A nanobody against a minor capsid protein from Bacillota

An exposed β-sheet poses a mixed chemical problem: a binder must cover nonpolar side chains while compensating the charges and backbone groups that it takes away from water. This site on a minor capsid protein from Bacillota is built from strands and adjoining loops, with valines and an isoleucine lying among arginines and acidic residues.

Target sequence: MMTLKDVKDWLKTQVSADAWKIGTYDVSKDKTVCVRNLTSNRSMLAIGGLQNTTTAVKGISIVVHWNKNPDETERVAQSIHALFYGKQPVIGDYRAIKCDMRSDEPISVGMDASGIYEYVIEIWLTYERKE

Starting nanobody (VHH): QVQLVESGGGLVQAGGSLRLSCAASESSVSIFREGWFRQAPGPEREFVATINSFAGIPYYRNSVKGRFTISRDNAKNTVYLQMNNMKPEDTAVYYCAAIVLSSGRGGDGQTYWGQGTQVTVSS

This is the structural model for those sequences.
Amino acid sequence: MMTLKDVKDWLKTQVSADAWKIGTYDVSKDKTVCVRNLTSNRSMLAIGGLQNTTTAVKGISIVVHWNKNPDETERVAQSIHALFYGKQPVIGDYRAIKCDMRSDEPISVGMDASGIYEYVIEIWLTYERKE
Amino acid sequence: QVQLVESGGGLVQAGGSLRLSCAASESSVSIFREGWFRQAPGPEREFVATINSFAGIPYYRNSVKGRFTISRDNAKNTVYLQMNNMKPEDTAVYYCAAIVLSSGRGGDGQTYWGQGTQVTVSS
């Protein structure tokens, strides 16, 4: 099955950042991208309406923890969001059939207590193994 | 919609402890960041502590570092503020806040606030 490492490694080929993390990240490090599993994949499978042994759904949350520049942070978040929105990326040994986005644009969560701007992108990837 | 309910406020003597709780109502929403703010008599609500649901790393106002601890119980959808070695200057109404990720169109998380709970520290 697709892993967070597969997603992180693929994102590293698409976007330039200073730190790449899974699960948690160091808030003192600028230009950090962190990926985590979304916990509510069941509703997306129920929406699909089919028992399909060749496809799976992975819920992914991506945090963009960038810098004190809101415009630069937004542009990076938009570039990451665009990798999924309306796209069918090939990630490791897997091909995305569709990407369901939580929002039609990255979600601004403002700046953290140190003044670092953050955005969140959440995706439900329906995927299959490449042949 | 998210509703935040604070509890655990009250009267405590200086040097004592209180634990505040903030429970989020059941909902299908995703909470990104939670925090505590306080308002003494005066114009502004001041930051006390935040916790990022993603990183789990807390951040504190300098005047409460080492005395206050923020934590989260994801199973109960509840955030806590443990307040130790309390001082009269900690007297305030304490508010829970959460940044929520909304579905659909729009690019901003929404901030929700609790109703507040009074904390009074007597000398």

Numbering is sequential along each chain and follows no antibody scheme. All structures and binding outcomes described here come from computation, and none has been measured.

Initially, the binder's CDR1 loop lies over the target's valines, CDR2 sits by target Tyr25 and Arg36, and CDR3 follows the target segment from Arg102 to Val109. Every mutation is in the binder. Each mutant is made from, and compared with, the working design, meaning the best design so far.

1. The mutations p.Ile99Lys and p.Leu101Asp alter CDR3, where Ile99 rests on target Val109 and Leu101 on target Ile107 and Val120. The pair is predicted to be severely damaging. No reliable binding arrangement emerges, so new contacts cannot be assigned. A likely cause is the cost of stripping water from charged groups against a nonpolar patch.

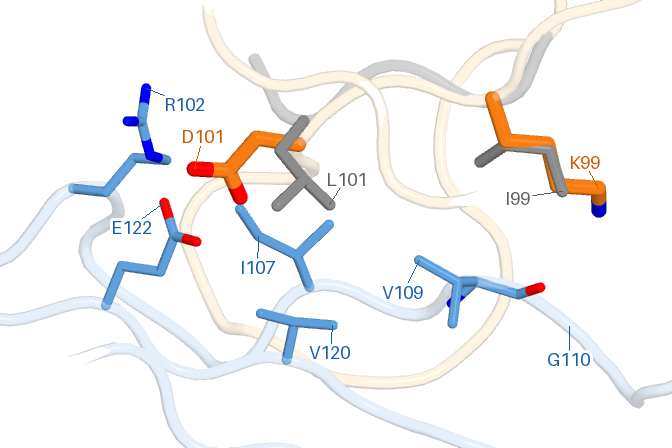
The mutations p.Ile99Lys and p.Leu101Asp are overlaid on the earlier pose, with old side chains gray, new ones orange, and target residues including Ile107, Val109 and Val120 blue. In every panel, a dashed line is a polar contact in that particular model; a bond that most other predictions lack is treated as absent in the text.

2. Also in CDR3, p.Ser102Glu replaces a serine that grazes target Arg102, Ser103 and Ile107, and p.Gly106Ser a glycine whose backbone hydrogen-bonds to target Ser103. The mutant comes out ahead in the prediction and becomes the working design. Ser106 keeps that bond, while Glu102 remains peripheral. Binder Leu101 gains a backbone bond to target Arg102, and binder Phe54 loses one to target Arg36. Attraction between glutamate and arginine, or a less flexible loop, may help, but the two mutations cannot be separated.

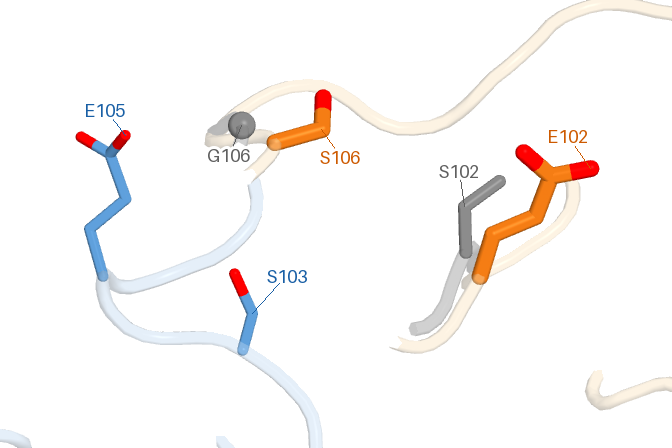
The mutations p.Ser102Glu and p.Gly106Ser are shown with target Ser103 and Glu105.

3. Later in CDR3, p.Gly109Ala adds a methyl group where the backbone pairs with target Ser108, and p.Gln110Glu charges a residue with no lasting target contact. The changes are predicted to be tolerated, ranking about level, and are not adopted. Ala109 preserves the pairing, which suggests room for a small side chain. Binder Ala55 and Leu101 lose some contacts at no evident net cost.

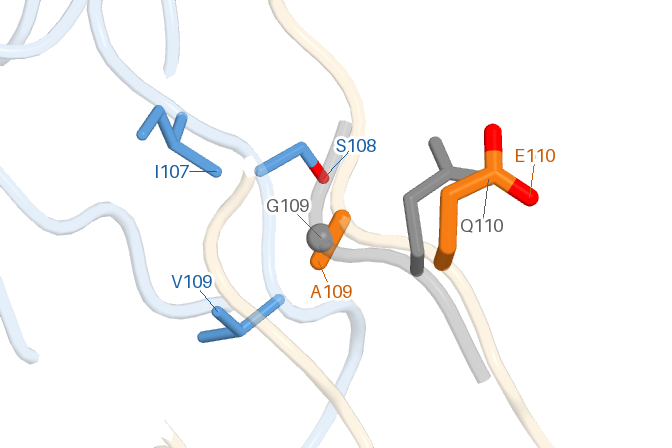
Target Ile107, Ser108 and Val109 accompany p.Gly109Ala and p.Gln110Glu.

4. CDR1 receives p.Ser30Pro and p.Arg33Lys. Ser30 only brushes target Arg102 and Glu122, whereas Arg33 both hydrogen-bonds to the backbone of target Val109 and forms a salt bridge with target Glu118. This mutant ranks far worse. Pro30 leans on target Arg102, and Lys33 keeps the salt bridge but loses the backbone bond. Lysine probably cannot span both partners as the broad guanidinium group does, although proline may also distort the loop.

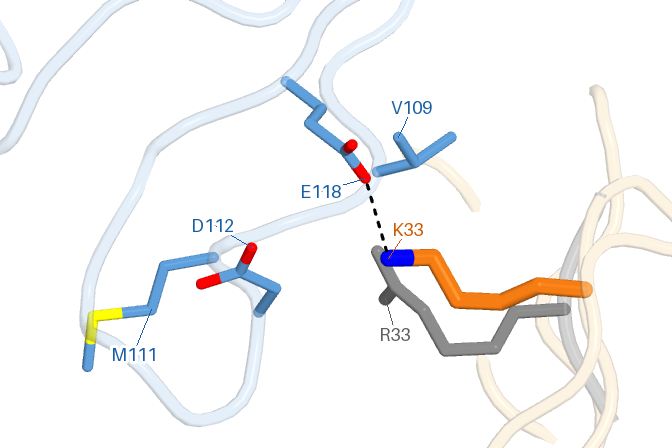
The mutation p.Arg33Lys is shown with target Val109, Met111, Asp112 and Glu118.

5. With p.Phe32Ile and p.Gly109Leu, the mutant alters the CDR1 ring covering target Val63, Val109, Glu118 and Val120, and the glycine paired with target Ser108. It falls far behind in the prediction, and no dependable complex is modelled. Branched isoleucine may fit poorly in the space of a flat ring, or leucine may crowd a position that accommodates alanine.

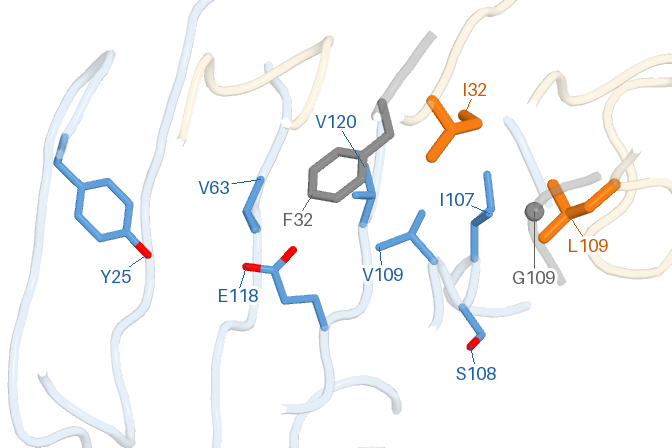
The mutations p.Phe32Ile and p.Gly109Leu appear with target Val63, Ser108, Val109 and Val120.

6. The mutations p.Ser30Arg, p.Phe32Tyr and p.Asp108Gln change the serine near target Arg102 and Glu122, the ring on the target's valines, and a CDR3 aspartate skimming target Ile107 and Ser108. The combination is predicted to be advantageous, and all three enter the working design. Arg30 forms a salt bridge with target Glu122 and a hydrogen bond to target Ser61, lying against target Arg102 despite their like charges. Tyr32 still covers the valines and adds hydrogen bonds to target Tyr25 and Glu118. Gln108 stays marginal, and CDR2 contacts rearrange. The new polar links plausibly explain the gain, though no mutation is tested alone.

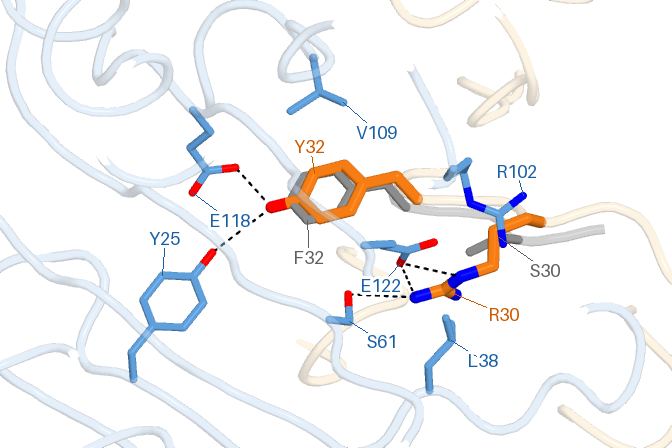
The mutations p.Ser30Arg and p.Phe32Tyr appear with target Tyr25, Ser61, Arg102, Glu118 and Glu122.

7. In CDR3, p.Gly104Asp replaces a glycine whose backbone bonds to target Arg102, Ser103 and Asp104, and p.Arg105Gln an arginine salt-bridged to target Asp104. The mutant ranks worse. Those interactions disappear, as does the bond from binder Ser106 to target Ser103. The turn may need glycine's conformational freedom, and a more negative loop probably suits the target's acidic Asp104 and Glu105 poorly.

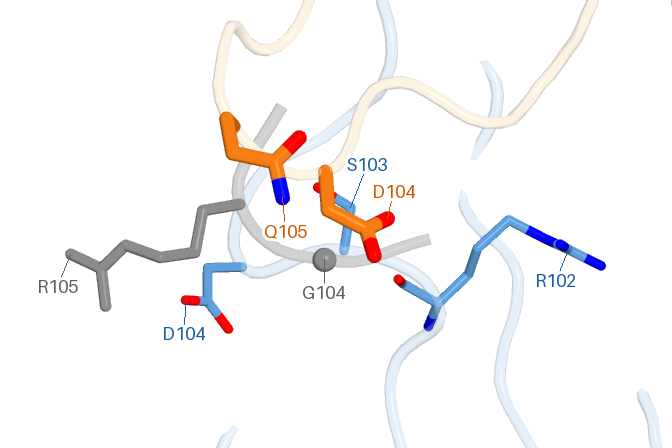
Target Arg102, Ser103 and Asp104 are drawn beside p.Gly104Asp and p.Arg105Gln.

8. The pair p.Arg30Lys and p.Ser103Met alters the arginine contacting target Ser61, Arg102 and Glu122, and the CDR3 serine hydrogen-bonded to target Arg102. It comes out behind in the prediction. Lys30 retains the salt bridge but not the bond to target Ser61, while Met103 trades its predecessor's hydrogen bond for packing against target Arg102 and Trp124. The added nonpolar contact apparently fails to repay the lost directional bonds.

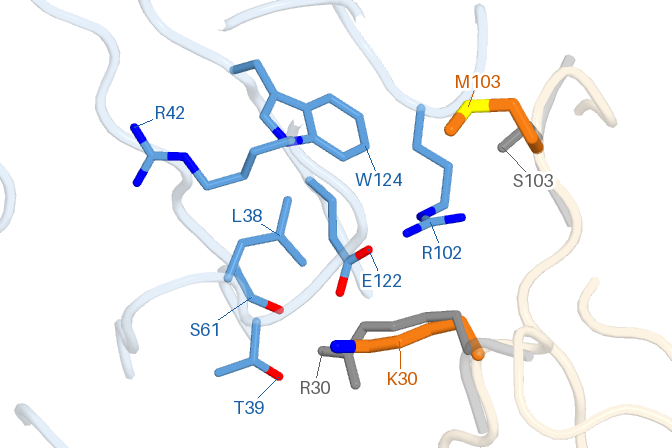
The mutations p.Arg30Lys and p.Ser103Met appear with target Ser61, Arg102, Glu122 and Trp124.

9. This mutant combines p.Phe54Ile, p.Tyr59Ile and p.Ser103Tyr. In CDR2, Phe54 nestles among target Cys34, Arg36, Ser61 and Val63, and Tyr59 covers target Val27, Asp112 and Ala113, hydrogen-bonding to the aspartate. Binder Ser103 bonds to target Arg102. The predicted damage is large. Ile54 touches target Tyr25 but leaves Cys34 and Ser61, Ile59 packs without the hydrogen bond, and Tyr103 lies on target Arg42, Arg102 and Trp124 with no such bond either. Poorer shape matching and lost polar links probably add up.

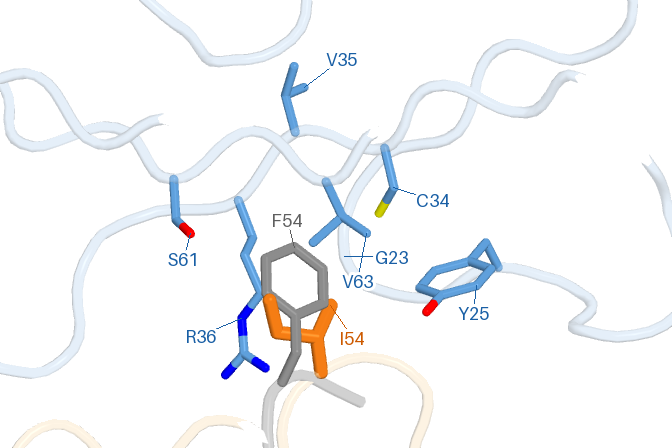
The mutation p.Phe54Ile is shown with target Tyr25, Cys34, Arg36, Ser61 and Val63.

10. The mutations p.Arg30Gly, p.Tyr59His and p.Gly107Leu affect, respectively, the partner of target Ser61 and Glu122, the ring bonded to target Asp112, and a glycine paired with the backbone of target Ser108. The result ranks far worse. Gly30 loses both polar links, His59 contacts only target Ala113, and other CDR2 contacts loosen. Leu107 keeps the backbone pairing and reaches target Glu105, so the losses in CDR1 and CDR2 seem the likelier cause.

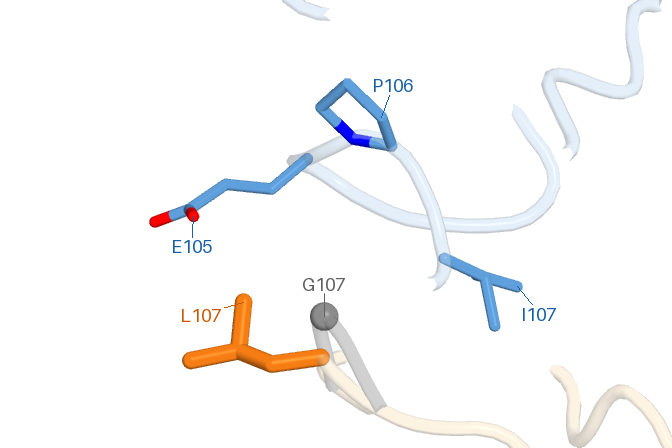
Target Glu105, Pro106 and Ile107 are drawn with p.Gly107Leu.

11. Here p.Tyr32Met, p.Tyr59His and p.Leu101Tyr replace the tyrosine bonded to target Tyr25 and Glu118, the tyrosine bonded to target Asp112, and the leucine on target Ile107 and Val120. The prediction puts this mutant far behind. Those hydrogen bonds vanish, Met32 no longer reaches target Val63, and Tyr101 loses target Val120. Less complete coverage of the valines probably compounds the polar losses.

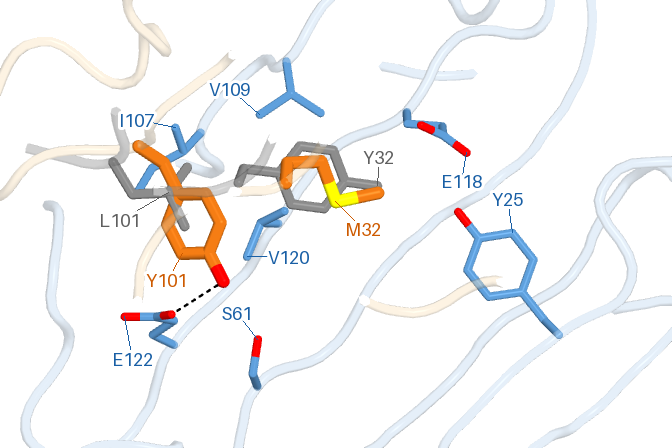
The mutations p.Tyr32Met and p.Leu101Tyr appear with target Tyr25, Ile107, Glu118 and Val120.

12. The pair p.Phe54Leu and p.Gly109Ala changes the ring among target Cys34, Arg36, Ser61 and Val63, and the glycine paired with target Ser108. It is predicted to be damaging. Leu54 holds on to target Arg36 alone, binder Asn52 loses its bond to target Tyr25, and Ala109 stays paired. Since alanine is tolerated in mutant 3, the likelier cause is that leucine cannot span the surface covered by the ring.

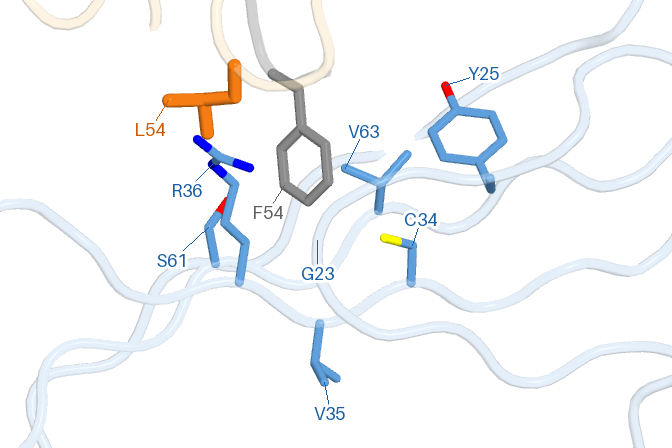
The mutation p.Phe54Leu is shown with target Cys34, Arg36, Ser61 and Val63.

13. The same p.Phe54Leu, at the ring beside target Arg36, now accompanies p.Ser28Thr, at a CDR1 position without persistent contact, and p.Glu102Gly, on the fringe of target Arg102 and Ile107. This combination ranks far worse. Leu54 again retains only target Arg36, and Thr28 and Gly102 add nothing. Binder Ser103 and Gly104 lose bonds to target Arg102 and Asp104, respectively, suggesting that a slacker CDR3 adds to the cost of removing the ring.

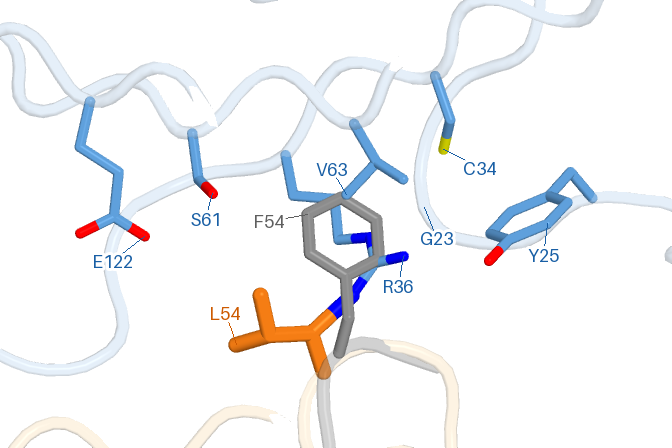
Target Tyr25, Cys34, Arg36 and Val63 are drawn around p.Phe54Leu.

14. The mutations p.Tyr32Phe, p.Asn52Ala and p.Ile57Val all border target Tyr25. Binder Tyr32 and Asn52 hydrogen-bond to it, and binder Ile57 rests against it and target Val27. Together they are predicted to be strongly damaging. Phe32 still covers the valines but lacks the hydroxyl that bonds to target Tyr25 and Glu118, while Ala52 and Val57 make no sustained contact. Modest truncations seem jointly to dismantle the support around the target's tyrosine.

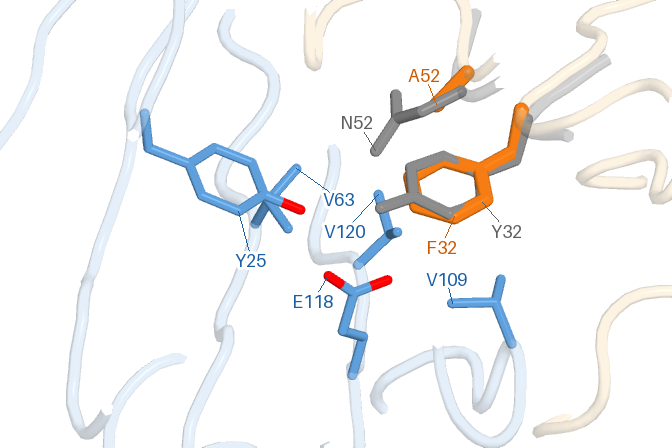
The mutations p.Tyr32Phe and p.Asn52Ala appear with target Tyr25, Val63 and Glu118.

15. With p.Asn52Ile, p.Tyr59Glu and p.Gly104Glu, the mutant alters hydrogen-bond partners of target Tyr25, Asp112 and the Arg102 to Asp104 stretch, respectively. It comes out behind in the prediction. Ile52 merely grazes the target, Glu104 disengages, and binder Phe54 loses part of its seating. Glu59 bonds to the backbone of target Ala113 but sits near target Asp112, where repulsion between carboxylates may add to the other losses.

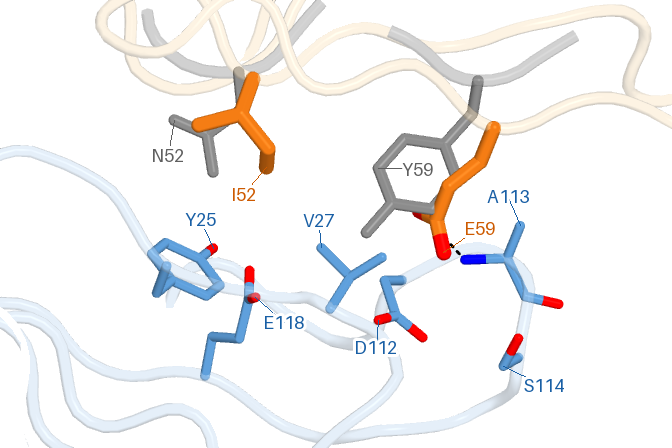
Target Tyr25, Asp112 and Ala113 accompany p.Asn52Ile and p.Tyr59Glu.

16. The mutations p.Arg30Gln, p.Leu101Trp and p.Ser103Asp replace the arginine bridged to target Glu122, the leucine on target Ile107 and Val120, and the serine bonded to target Arg102. The mutant ranks far worse, and its placement is too uncertain for contacts to explain why. Tryptophan may be too bulky for the leucine's seat, and neutral glutamine cannot form the salt bridge.

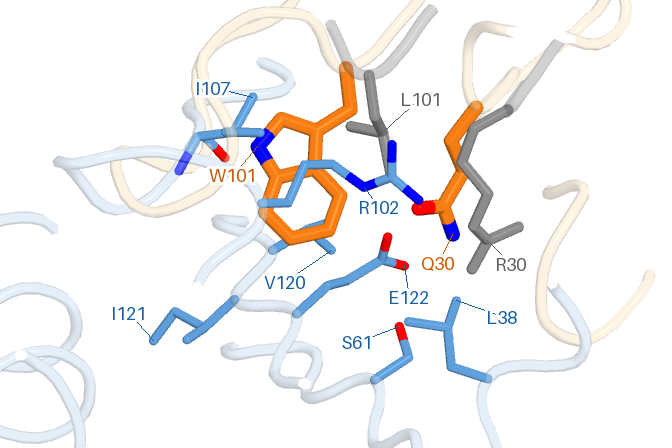
The mutations p.Arg30Gln and p.Leu101Trp are overlaid on the earlier pose with target Ser61, Ile107, Val120 and Glu122.

17. This mutant carries p.Arg33Pro, p.Gly104Ile and p.Ser106Asp. Arg33 links target Val109 and Glu118, while the backbones of Gly104 and Ser106 both bond to target Ser103. The set is predicted to be severely damaging, with no credible docked arrangement. Proline removes both the guanidinium group and a backbone hydrogen-bond donor, and the other substitutions may strain the CDR3 turn.

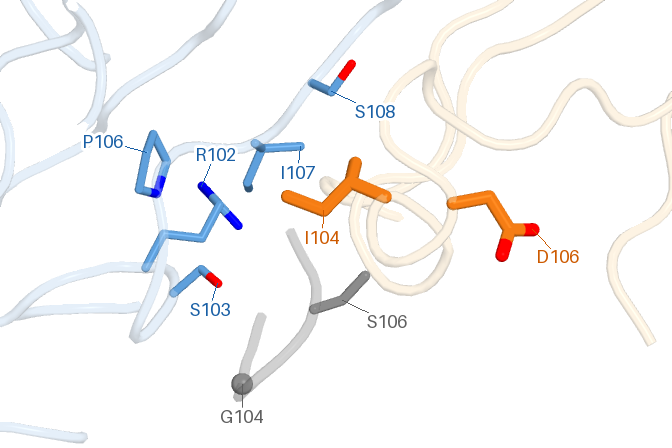
The mutations p.Gly104Ile and p.Ser106Asp are overlaid on the earlier pose with target Arg102, Ser103 and Pro106.

18. The mutations p.Asn52Glu, p.Ile99Leu and p.Gly104Asp change the amide bonded to target Tyr25, the isoleucine on target Val109, and the glycine bonded along target Arg102 to Asp104. The mutant lands far behind in the prediction and cannot be placed reliably. Extra carboxylates near an already acidic surface, together with loss of the glycine, are plausible causes. The effect of leucine remains unresolved.

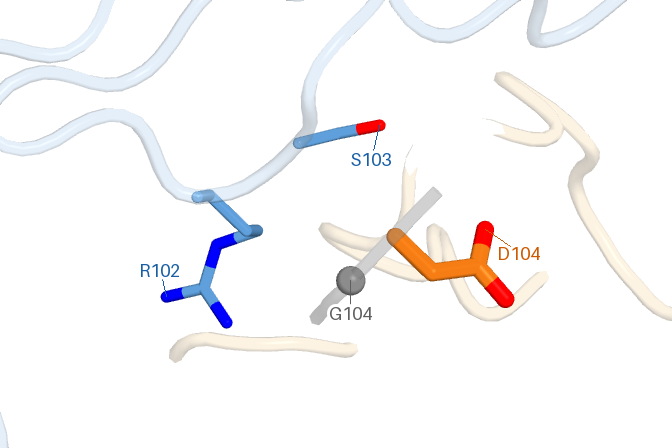
The mutation p.Gly104Asp is shown with target Arg102 and Ser103.

The best design overall is mutant 6, which carries p.Ser30Arg, p.Phe32Tyr and p.Asp108Gln on top of p.Ser102Glu and p.Gly106Ser. It ranks far better than the starting nanobody, and its interface is predicted with confidence.

Final sequence: QVQLVESGGGLVQAGGSLRLSCAASESSVRIYREGWFRQAPGPEREFVATINSFAGIPYYRNSVKGRFTISRDNAKNTVYLQMNNMKPEDTAVYYCAAIVLESGRSGQGQTYWGQGTQVTVSS

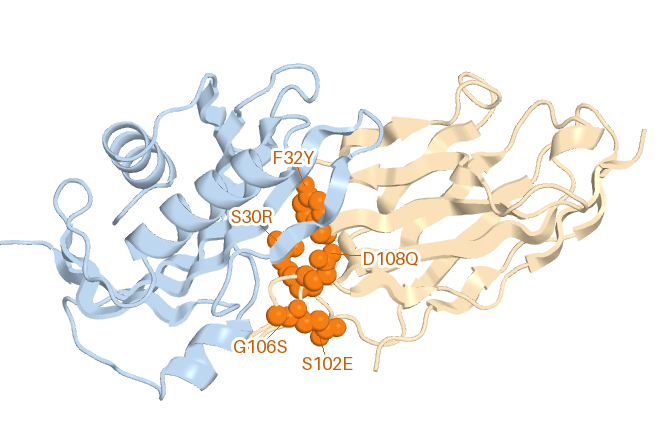
The whole final complex is shown with the target pale blue, the binder pale orange, and side chains that differ from the start as orange spheres.

Against this target, the predictions favor a closely fitted nonpolar centre bordered by directional polar bonds. Binder Tyr32, Ile99 and Leu101 together cover target Val63, Ile107, Val109 and Val120, while an aromatic ring at binder position 54 spans the surface by target Cys34 and Arg36. Arginines at binder positions 30 and 33 each combine a salt bridge with a hydrogen bond that lysine fails to retain. Binder Tyr32, Asn52 and Ile57 surround target Tyr25, and binder Tyr59 offers a neutral donor to target Asp112. In CDR3, the favored pattern is Ser103 for target Arg102, Arg105 for target Asp104, glycine at 104, and small residues at 106, 107 and 109, whose backbones make the bonds.

The predictions disfavor charge or extra bulk over the valines, aliphatic replacements for the rings, acidic residues at binder positions 59 and 104, and trading hydrogen bonds for packing alone. Because the mutations come in groups, each preference at a single position remains an inference.